# A helical minibinder against a glutathione S-transferase C-terminal domain

The starting design is an 80-residue minibinder with four helices, set against a glutathione S-transferase C-terminal domain-containing protein from Sphingomonadales.

Target sequence: MAGFGSYDRVMDTLDGCLSSRDYVCGKRFTMADVYVGAAVDWGLQFETMPARDSFAAYAKRLRARDAYKRSTGAAGG

Starting binder sequence: SSEELEKLEKFFDEMAGDAIKEAAKSSKNSKERKEALKVPKSLRELVASFFSAMAKKYGMKNMLVIFKKFVKKYDDEIEN

The two are predicted to dock like this:
Amino acid sequence: MAGFGSYDRVMDTLDGCLSSRDYVCGKRFTMADVYVGAAVDWGLQFETMPARDSFAAYAKRLRARDAYKRSTGAAGG
Amino acid sequence: SSEELEKLEKFFDEMAGDAIKEAAKSSKNSKERKEALKVPKSLRELVASFFSAMAKKYGMKNMLVIFKKFVKKYDDEIEN
Repeated sequence: MAGFGSYDRVMDTLDGCLSSRDYVCGKRFTMADVYVGAAVDWGLQFETMPARDSFAAYAKRLRARDAYKRSTGAAGG
Repeated sequence: SSEELEKLEKFFDEMAGDAIKEAAKSSKNSKERKEALKVPKSLRELVASFFSAMAKKYGMKNMLVIFKKFVKKYDDEIEN
């Protein structure tokens, strides 16, 4: 038994997923990215997730969407 | 803090609207639209973990209020 908890397994799964895809389900932004995107964006900001390259690239893609910019008020701020 | 909760609620509101519009553009049938609105099973554990962490940080009651509003809205979009 090599694993030391479900958290590491989930991080490896997400890393594999996002290393080969723009979004969770493929090339298209879906509702899955709303849920997973919240977890990743907040997790990276609060350092509760490892700062893997795939996660950072994913967060950057989400932050480029107009809806994200509207949600943060980034234009005003 | 209420400012952080407001950001989370606004994030869900704006980004869910974005995802629903994307599904409507690409889907020719209700099944494809419904699938585009679902979290893959392999990642549901991550989402549950995130909710738990936020509930610990901001309070379970506050998080349930936000999630109930969002889940209700999401269920209405799927059923219709």

All structures and outcomes here are model predictions, and none has been tested experimentally.

The binder's first helix runs along the target from W42 to R28. Binder F11, F12 and M15 cover a largely nonpolar patch that includes target V34, A38 and Y68, while binder E14 forms a salt bridge with target R70, and binder D18 and E22 pair with target R65. The third helix lies against target V10, Y35, A39 and W42. The second and fourth both reach target M31.

## M54I

Binder M54, in the third helix, rests against target W42. Binding is evaluated for M54I, which is predicted to help. Isoleucine keeps the W42 contact and adds target F46 and T48. Its compact, branched side chain probably fits this aromatic corner more snugly than flexible methionine. This candidate becomes the best design so far.

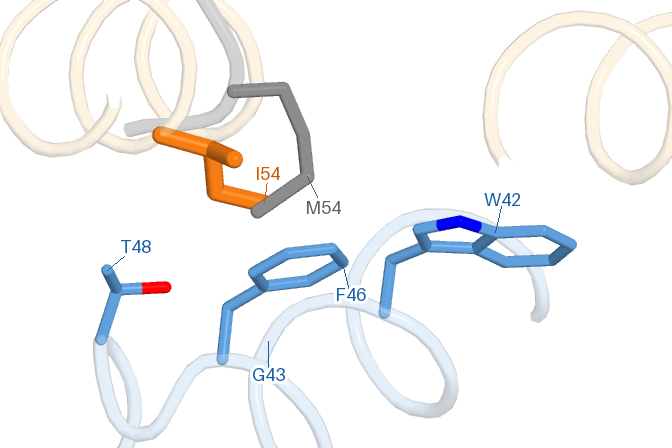
M54I near target W42, G43, F46 and T48, with the old binder laid onto the new pose, the old side chain gray, the new one orange and target residues blue. Only one of the repeated predictions is pictured each time, with dashes for its possible hydrogen bonds; only those that persist from model to model count as bonds in the text.

## A53R

Neighboring binder A53 makes no lasting contact with the target. With A53R, the computed binding verdict is steady. Arginine reaches target Y7, but the gain may merely offset the cost of ordering a long side chain. The replacement is not kept.

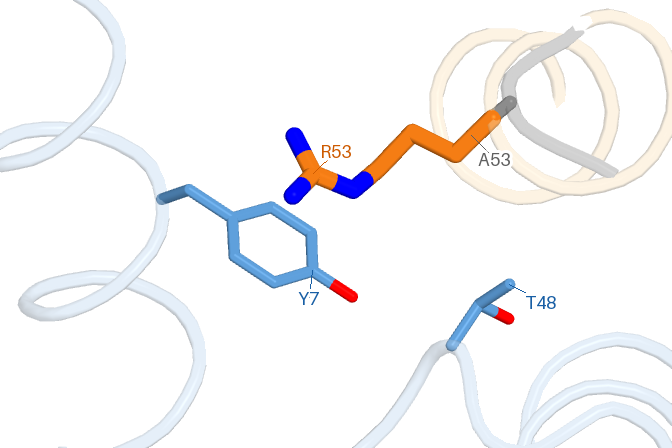
A53R beside target Y7 and T48.

## K7E, A16M, S26A and I54K

Binder K7 grazes target W42, binder A16 touches target M31, and binder S26 hydrogen-bonds to target R28. Binder I54 fills its aromatic corner. Next to the best design so far, this variant is predicted to bind far worse, and its pose changes.

Binder E7 has no stable partner, M16 meets target A32 and Y35, and binder A26 only brushes target R28. Binder K54 retains just target W42. A charge in that corner and extra bulk at position 16 are both plausible causes. The candidate is discarded.

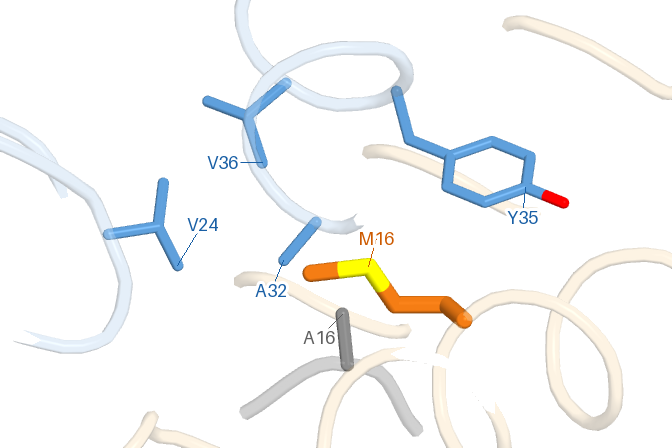
A16M with target V24, A32, Y35 and V36, the old binder laid onto the new pose.

## I54S

Binder I54, lying against target W42, F46 and T48, is now replaced alone. I54S is predicted to hurt binding. Serine scarcely reaches target T48, and binder F51 also loses target W42. A small polar group apparently leaves the corner underfilled, so isoleucine stays.

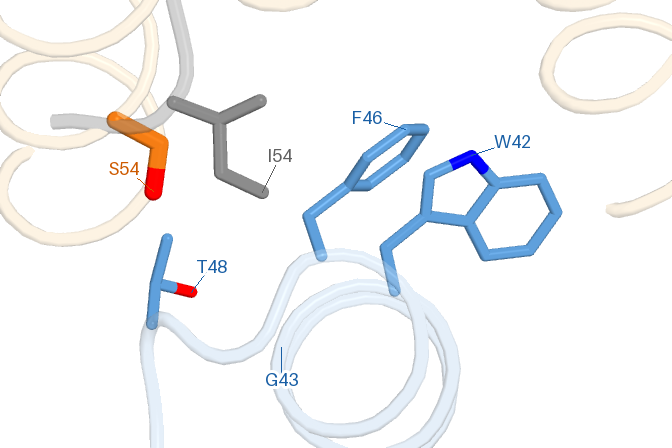
I54S among target W42, G43, F46 and T48.

## L37K

Binder L37, in the second helix, leans on target M31. The modelled verdict for L37K is that binding worsens. Lysine only skims M31, and binder E22 and S27 lose their contacts with target R28. The methionine likely prefers a nonpolar neighbor, and leucine is retained.

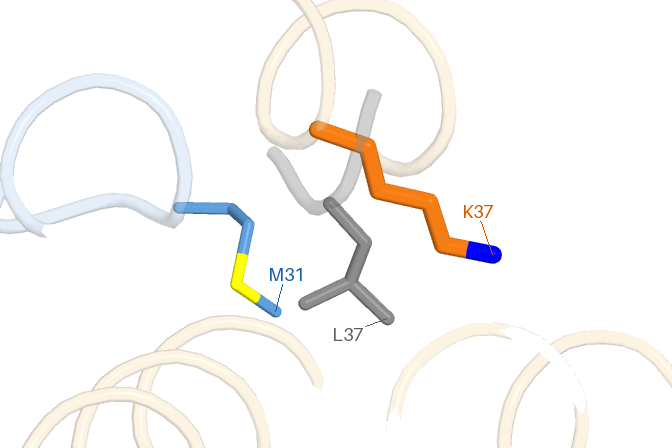
L37K next to target M31.

## K7M, E32R and Y74R

Binder K7 and E32 lightly touch target W42 and R28, respectively, and binder Y74 lies against target M31. Compared with the best design so far, the variant is expected to bind worse.

Binder M7 settles on target W42, binder R32 has no lasting partner, and binder R74 still touches target M31. Binder S26 and S27 lose their hydrogen bonds to target R28. Added positive charge near R28 and M31 may outweigh the new packing. None of these replacements is kept.

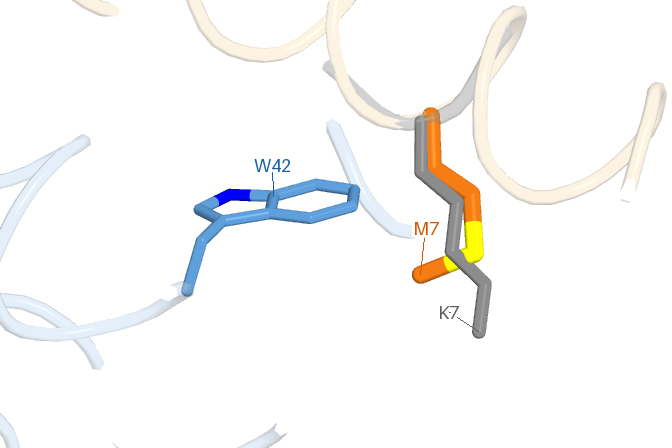
K7M beside target W42.

## L8M, L37F, R44I and I54Q

Binder L8, L37 and R44 contact target W42, M31 and Y35, respectively, and binder I54 occupies its corner. Together, these replacements are predicted to hurt binding.

Binder M8 lets go of target W42, binder F37 hardly reaches target M31, and binder I44 keeps target Y35. Binder Q54 hydrogen-bonds to target T48 but abandons W42 and F46. The new bond probably cannot repay the packing lost at several sites, and the candidate is dropped.

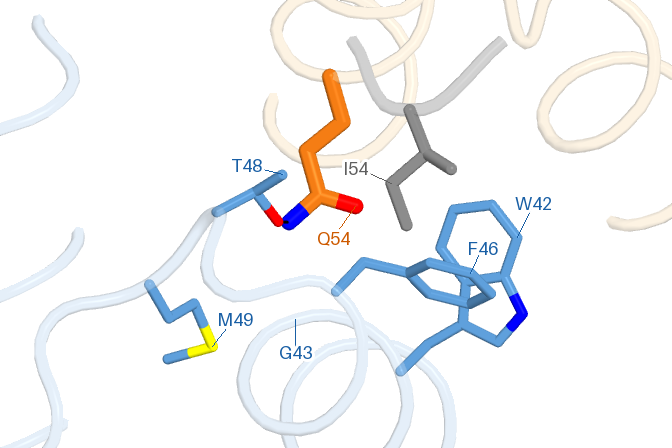
I54Q with target W42, G43, F46, T48 and M49.

## E14V, S27F, R44F and F51R

Binder E14 pairs with target R70, and binder S27 hydrogen-bonds to target R28. Binder R44 lies on target Y35, and binder F51 covers target A38, A39 and W42. The computed verdict is much worse binding.

Binder V14 touches target A67 and S71 but cannot form the salt bridge. Binder F27 rests on target R28, while binder F44 and R51 have no stable contacts. Losing the ion pair or putting a charge in place of the well-packed phenylalanine could each be costly. The set is rejected.

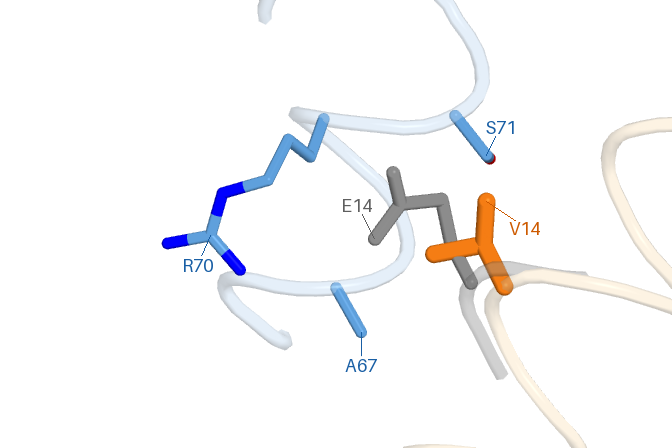
E14V facing target A67, R70 and S71.

## E4M, K10R, F70I and Y74M

Binder E4 hydrogen-bonds to target W42 and touches F46, and binder K10 lies against target S71. In the fourth helix, binder F70 contacts target V34 and Y35, and binder Y74 contacts target M31. Against the best design so far, this variant is predicted to bind better.

Binder M4 lies across target W42 and F46, and binder R10 hydrogen-bonds to the backbone of target S71. Binder M74 spans target M31 and Y35, although binder I70 loses contact. Methionine against aromatic rings is a plausible source of the gain, but no replacement is isolated. All four are carried forward.

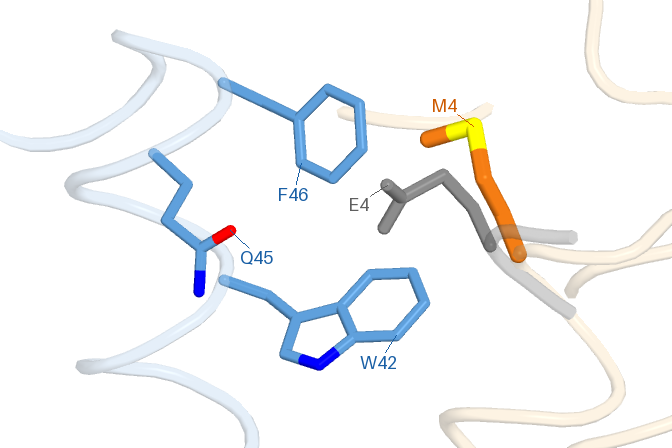
E4M near target W42, Q45 and F46.

## R44K, A53R and I70F

Binder R44 rests on target Y35, binder A53 now grazes target T48, and binder I70 has no lasting partner. In the model, this combination helps binding.

Binder K44 keeps target Y35, binder R53 reaches target Y7, and the restored binder F70 regains target V34 and Y35. Since A53R alone made little difference earlier, the returning ring is an attractive explanation, though an unproven one. This becomes the best design so far.

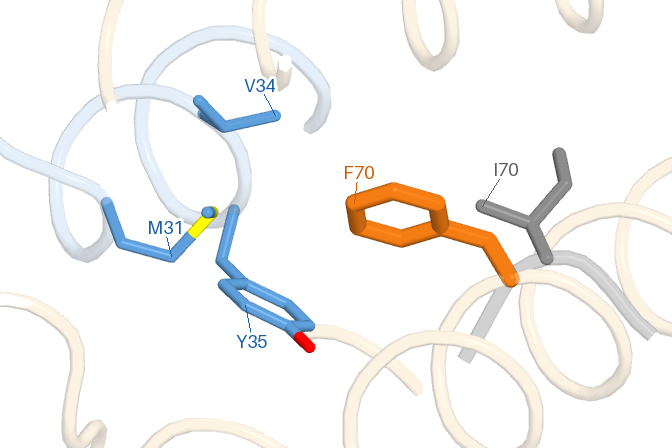
I70F beside target M31, V34 and Y35.

## K7A, D13K and I66V

Binder K7 now lies against target W42, while binder D13 and I66 make no regular target contact. The predicted binding verdict is steady. Binder A7 still touches target W42, suggesting that lysine's length adds little, and the other two positions remain out of contact. The candidate is not adopted.

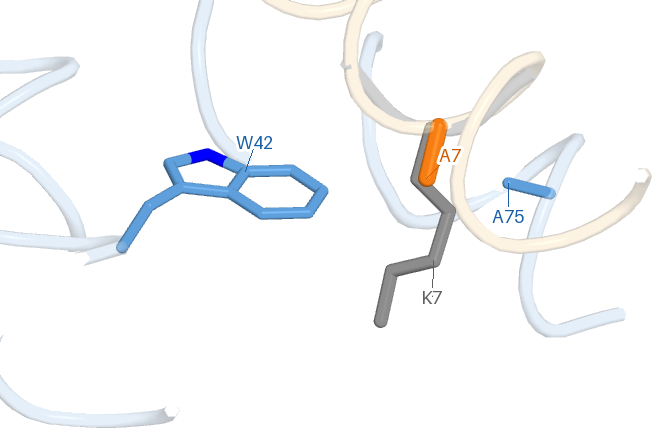
K7A with target W42 and A75.

## E22Q, E35G and F50M

Binder E22 forms a salt bridge with target R65, and binder E35 has no stable partner. Binder F50 contacts target Y7, V10, M11 and A39. This variant and the best design so far are predicted to bind about equally well.

Binder Q22 only brushes target F29 and R65, binder G35 stays out of contact, and binder M50 lies against target A39 and M49. The salt bridge may be dispensable because binder D18 also serves target R65. Nothing is carried forward.

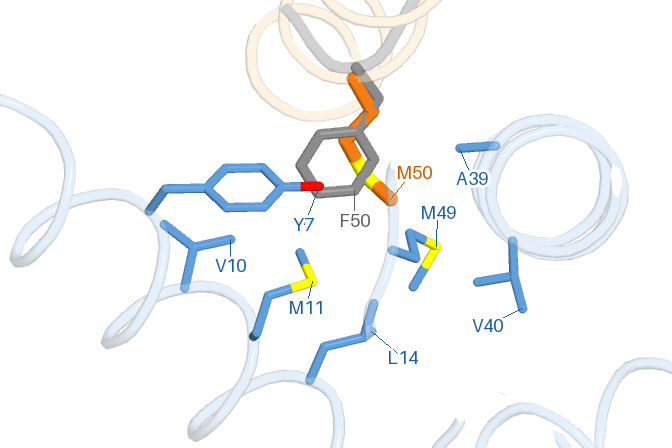
F50M among target Y7, V10, M11, L14, A39, V40 and M49.

## S49L

Binder S49 sits in the third helix without a lasting target contact. S49L is predicted neither to help nor to hurt binding. Leucine finds no partner either, so its nonpolar surface presumably goes unused. Serine stays.

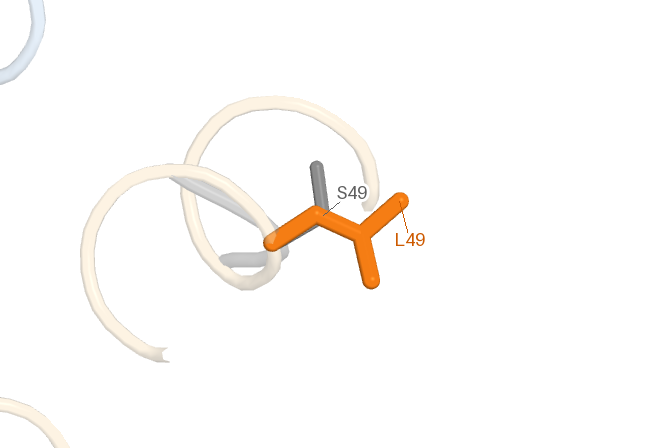
S49L, with no target residue close enough to draw.

## S52K

Binder S52 likewise has no regular partner on the target. With S52K, computed binding holds steady. Lysine also makes no contact, as would be expected of a position facing solvent, and it is not kept.

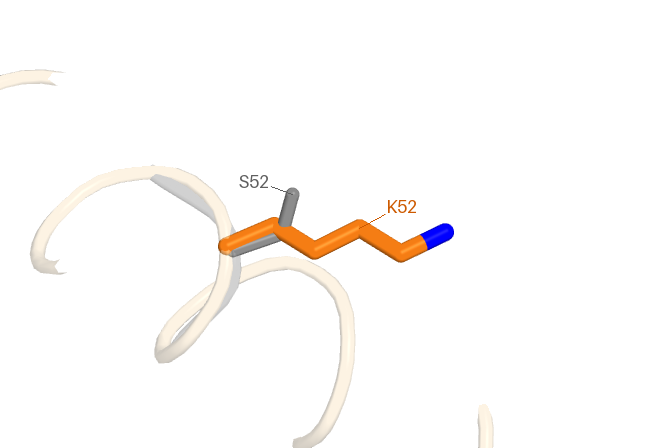
S52K, with no target residue within drawing range.

## F50M

Binder F50, against target Y7, V10, M11 and A39, is now replaced by itself. The variant is expected to bind about as well as the best design so far. Methionine again contacts target A39 and M49, while binder V47 gains target V36 and binder F51 gains target A39. This repacking may make up for the missing ring. Phenylalanine is retained.

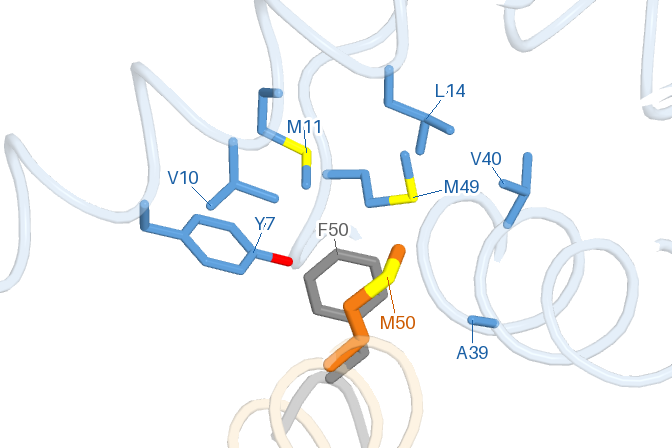
F50M surrounded by target Y7, V10, M11, L14, A39, V40 and M49.

## L46F

Binder L46 rests on target V10. L46F is predicted to hurt binding. The ring adds target M11, but binder F50 loses target V10 and binder F51 loses target W42. The larger side chain seems to disturb its neighbors along the helix, so leucine stays.

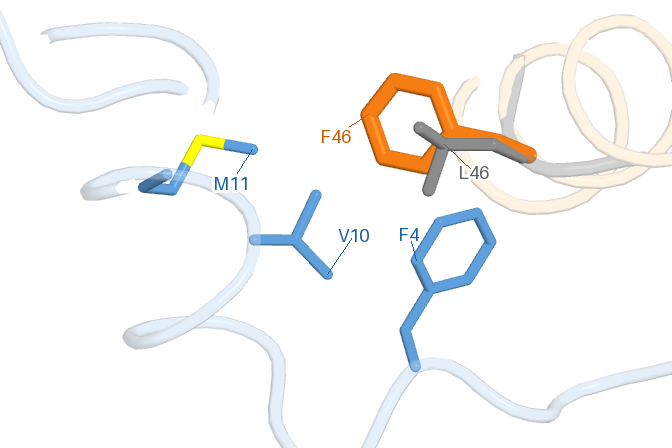
L46F near target F4, V10 and M11.

## E14V, L46K, R53Q and E79M

Binder E14 pairs with target R70, binder L46 and R53 touch target V10 and Y7, respectively, and binder E79 has no stable partner. The modelled verdict is far worse binding.

Binder K46 and Q53 keep those partners, and M79 finds none. Binder V14 again forfeits the salt bridge, and binder M15 again loses target L62. E14V is a recurring suspect, although a lysine against nonpolar target V10 may also be costly. The candidate is set aside.

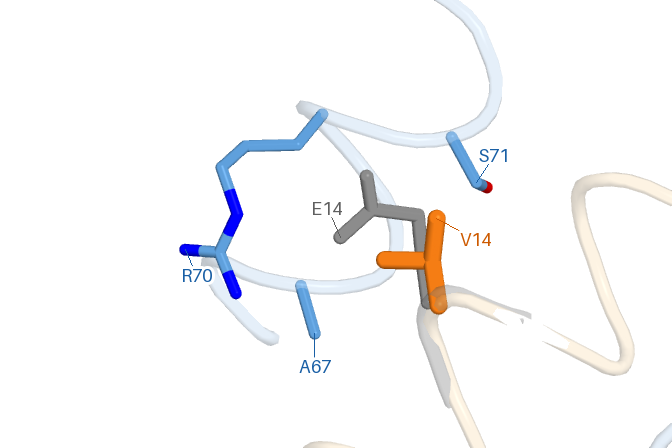
E14V alongside target A67, R70 and S71.

## V47Y, R53Y and Y58F

Binder V47 contacts target Y35 and A39, and binder R53 touches target Y7. Binder Y58 lies on target F46 and hydrogen-bonds to its backbone. Relative to the best design so far, the variant is predicted to bind far worse.

Binder Y47 trades target Y35 for V36, and binder Y53 turns to target T48. Binder F58 touches target F46 and T48 but lacks the hydrogen-bonding hydroxyl, and binder F51 loses target W42. Crowding at position 47 and the lost bond may both contribute. These replacements are not kept.

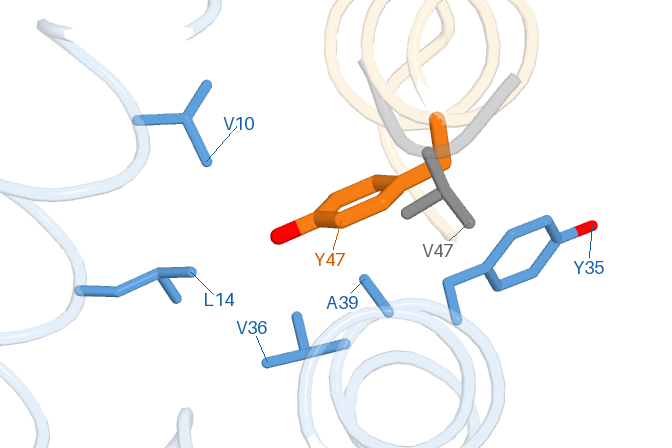
V47Y with target V10, L14, Y35, V36 and A39.

## The resulting design

The best design overall carries E4M, K10R, R44K, A53R, M54I and Y74M, with binder F70 restored. It is predicted to bind far better than the start, and its interface is modelled with confidence.

Final binder sequence: SSEMLEKLERFFDEMAGDAIKEAAKSSKNSKERKEALKVPKSLKELVASFFSRIAKKYGMKNMLVIFKKFVKKMDDEIEN

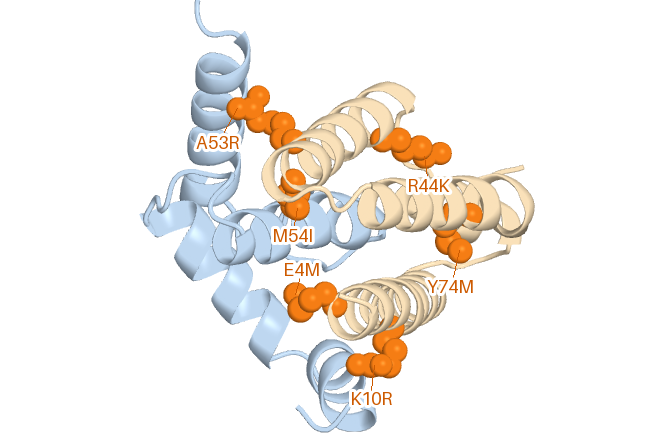
The final complex, with the target pale blue, the binder pale orange and side chains that differ from the start as orange spheres.

## What this target wants from a binder

The predictions favor well-fitted nonpolar packing, most clearly around target W42, F46 and T48. Isoleucine at binder position 54 is the only gain shown by a lone replacement, and every candidate with a polar residue there fares worse. Binder M4, L8 and F51 also cover target W42, and losing the F51 contact repeatedly accompanies weaker predicted binding.

Elsewhere, the favored design puts binder L37 and M74 on target M31, and binder F70 on target V34 and Y35. Binder F11 and M15 cover the patch around target Y68, though they are never varied. Binder position 46 prefers leucine to phenylalanine, while position 50 accepts phenylalanine or methionine.

Among polar contacts, the predictions favor keeping binder E14 against target R70 and the hydrogen bond from binder Y58 to the target F46 backbone, although neither is tested alone. The salt bridge from binder E22 appears expendable, and positions 49 and 52 tolerate change without benefit. The models argue against charged side chains in the nonpolar sites, extra bulk at binder positions 46 and possibly 47, and any new contact that costs its neighbors their packing.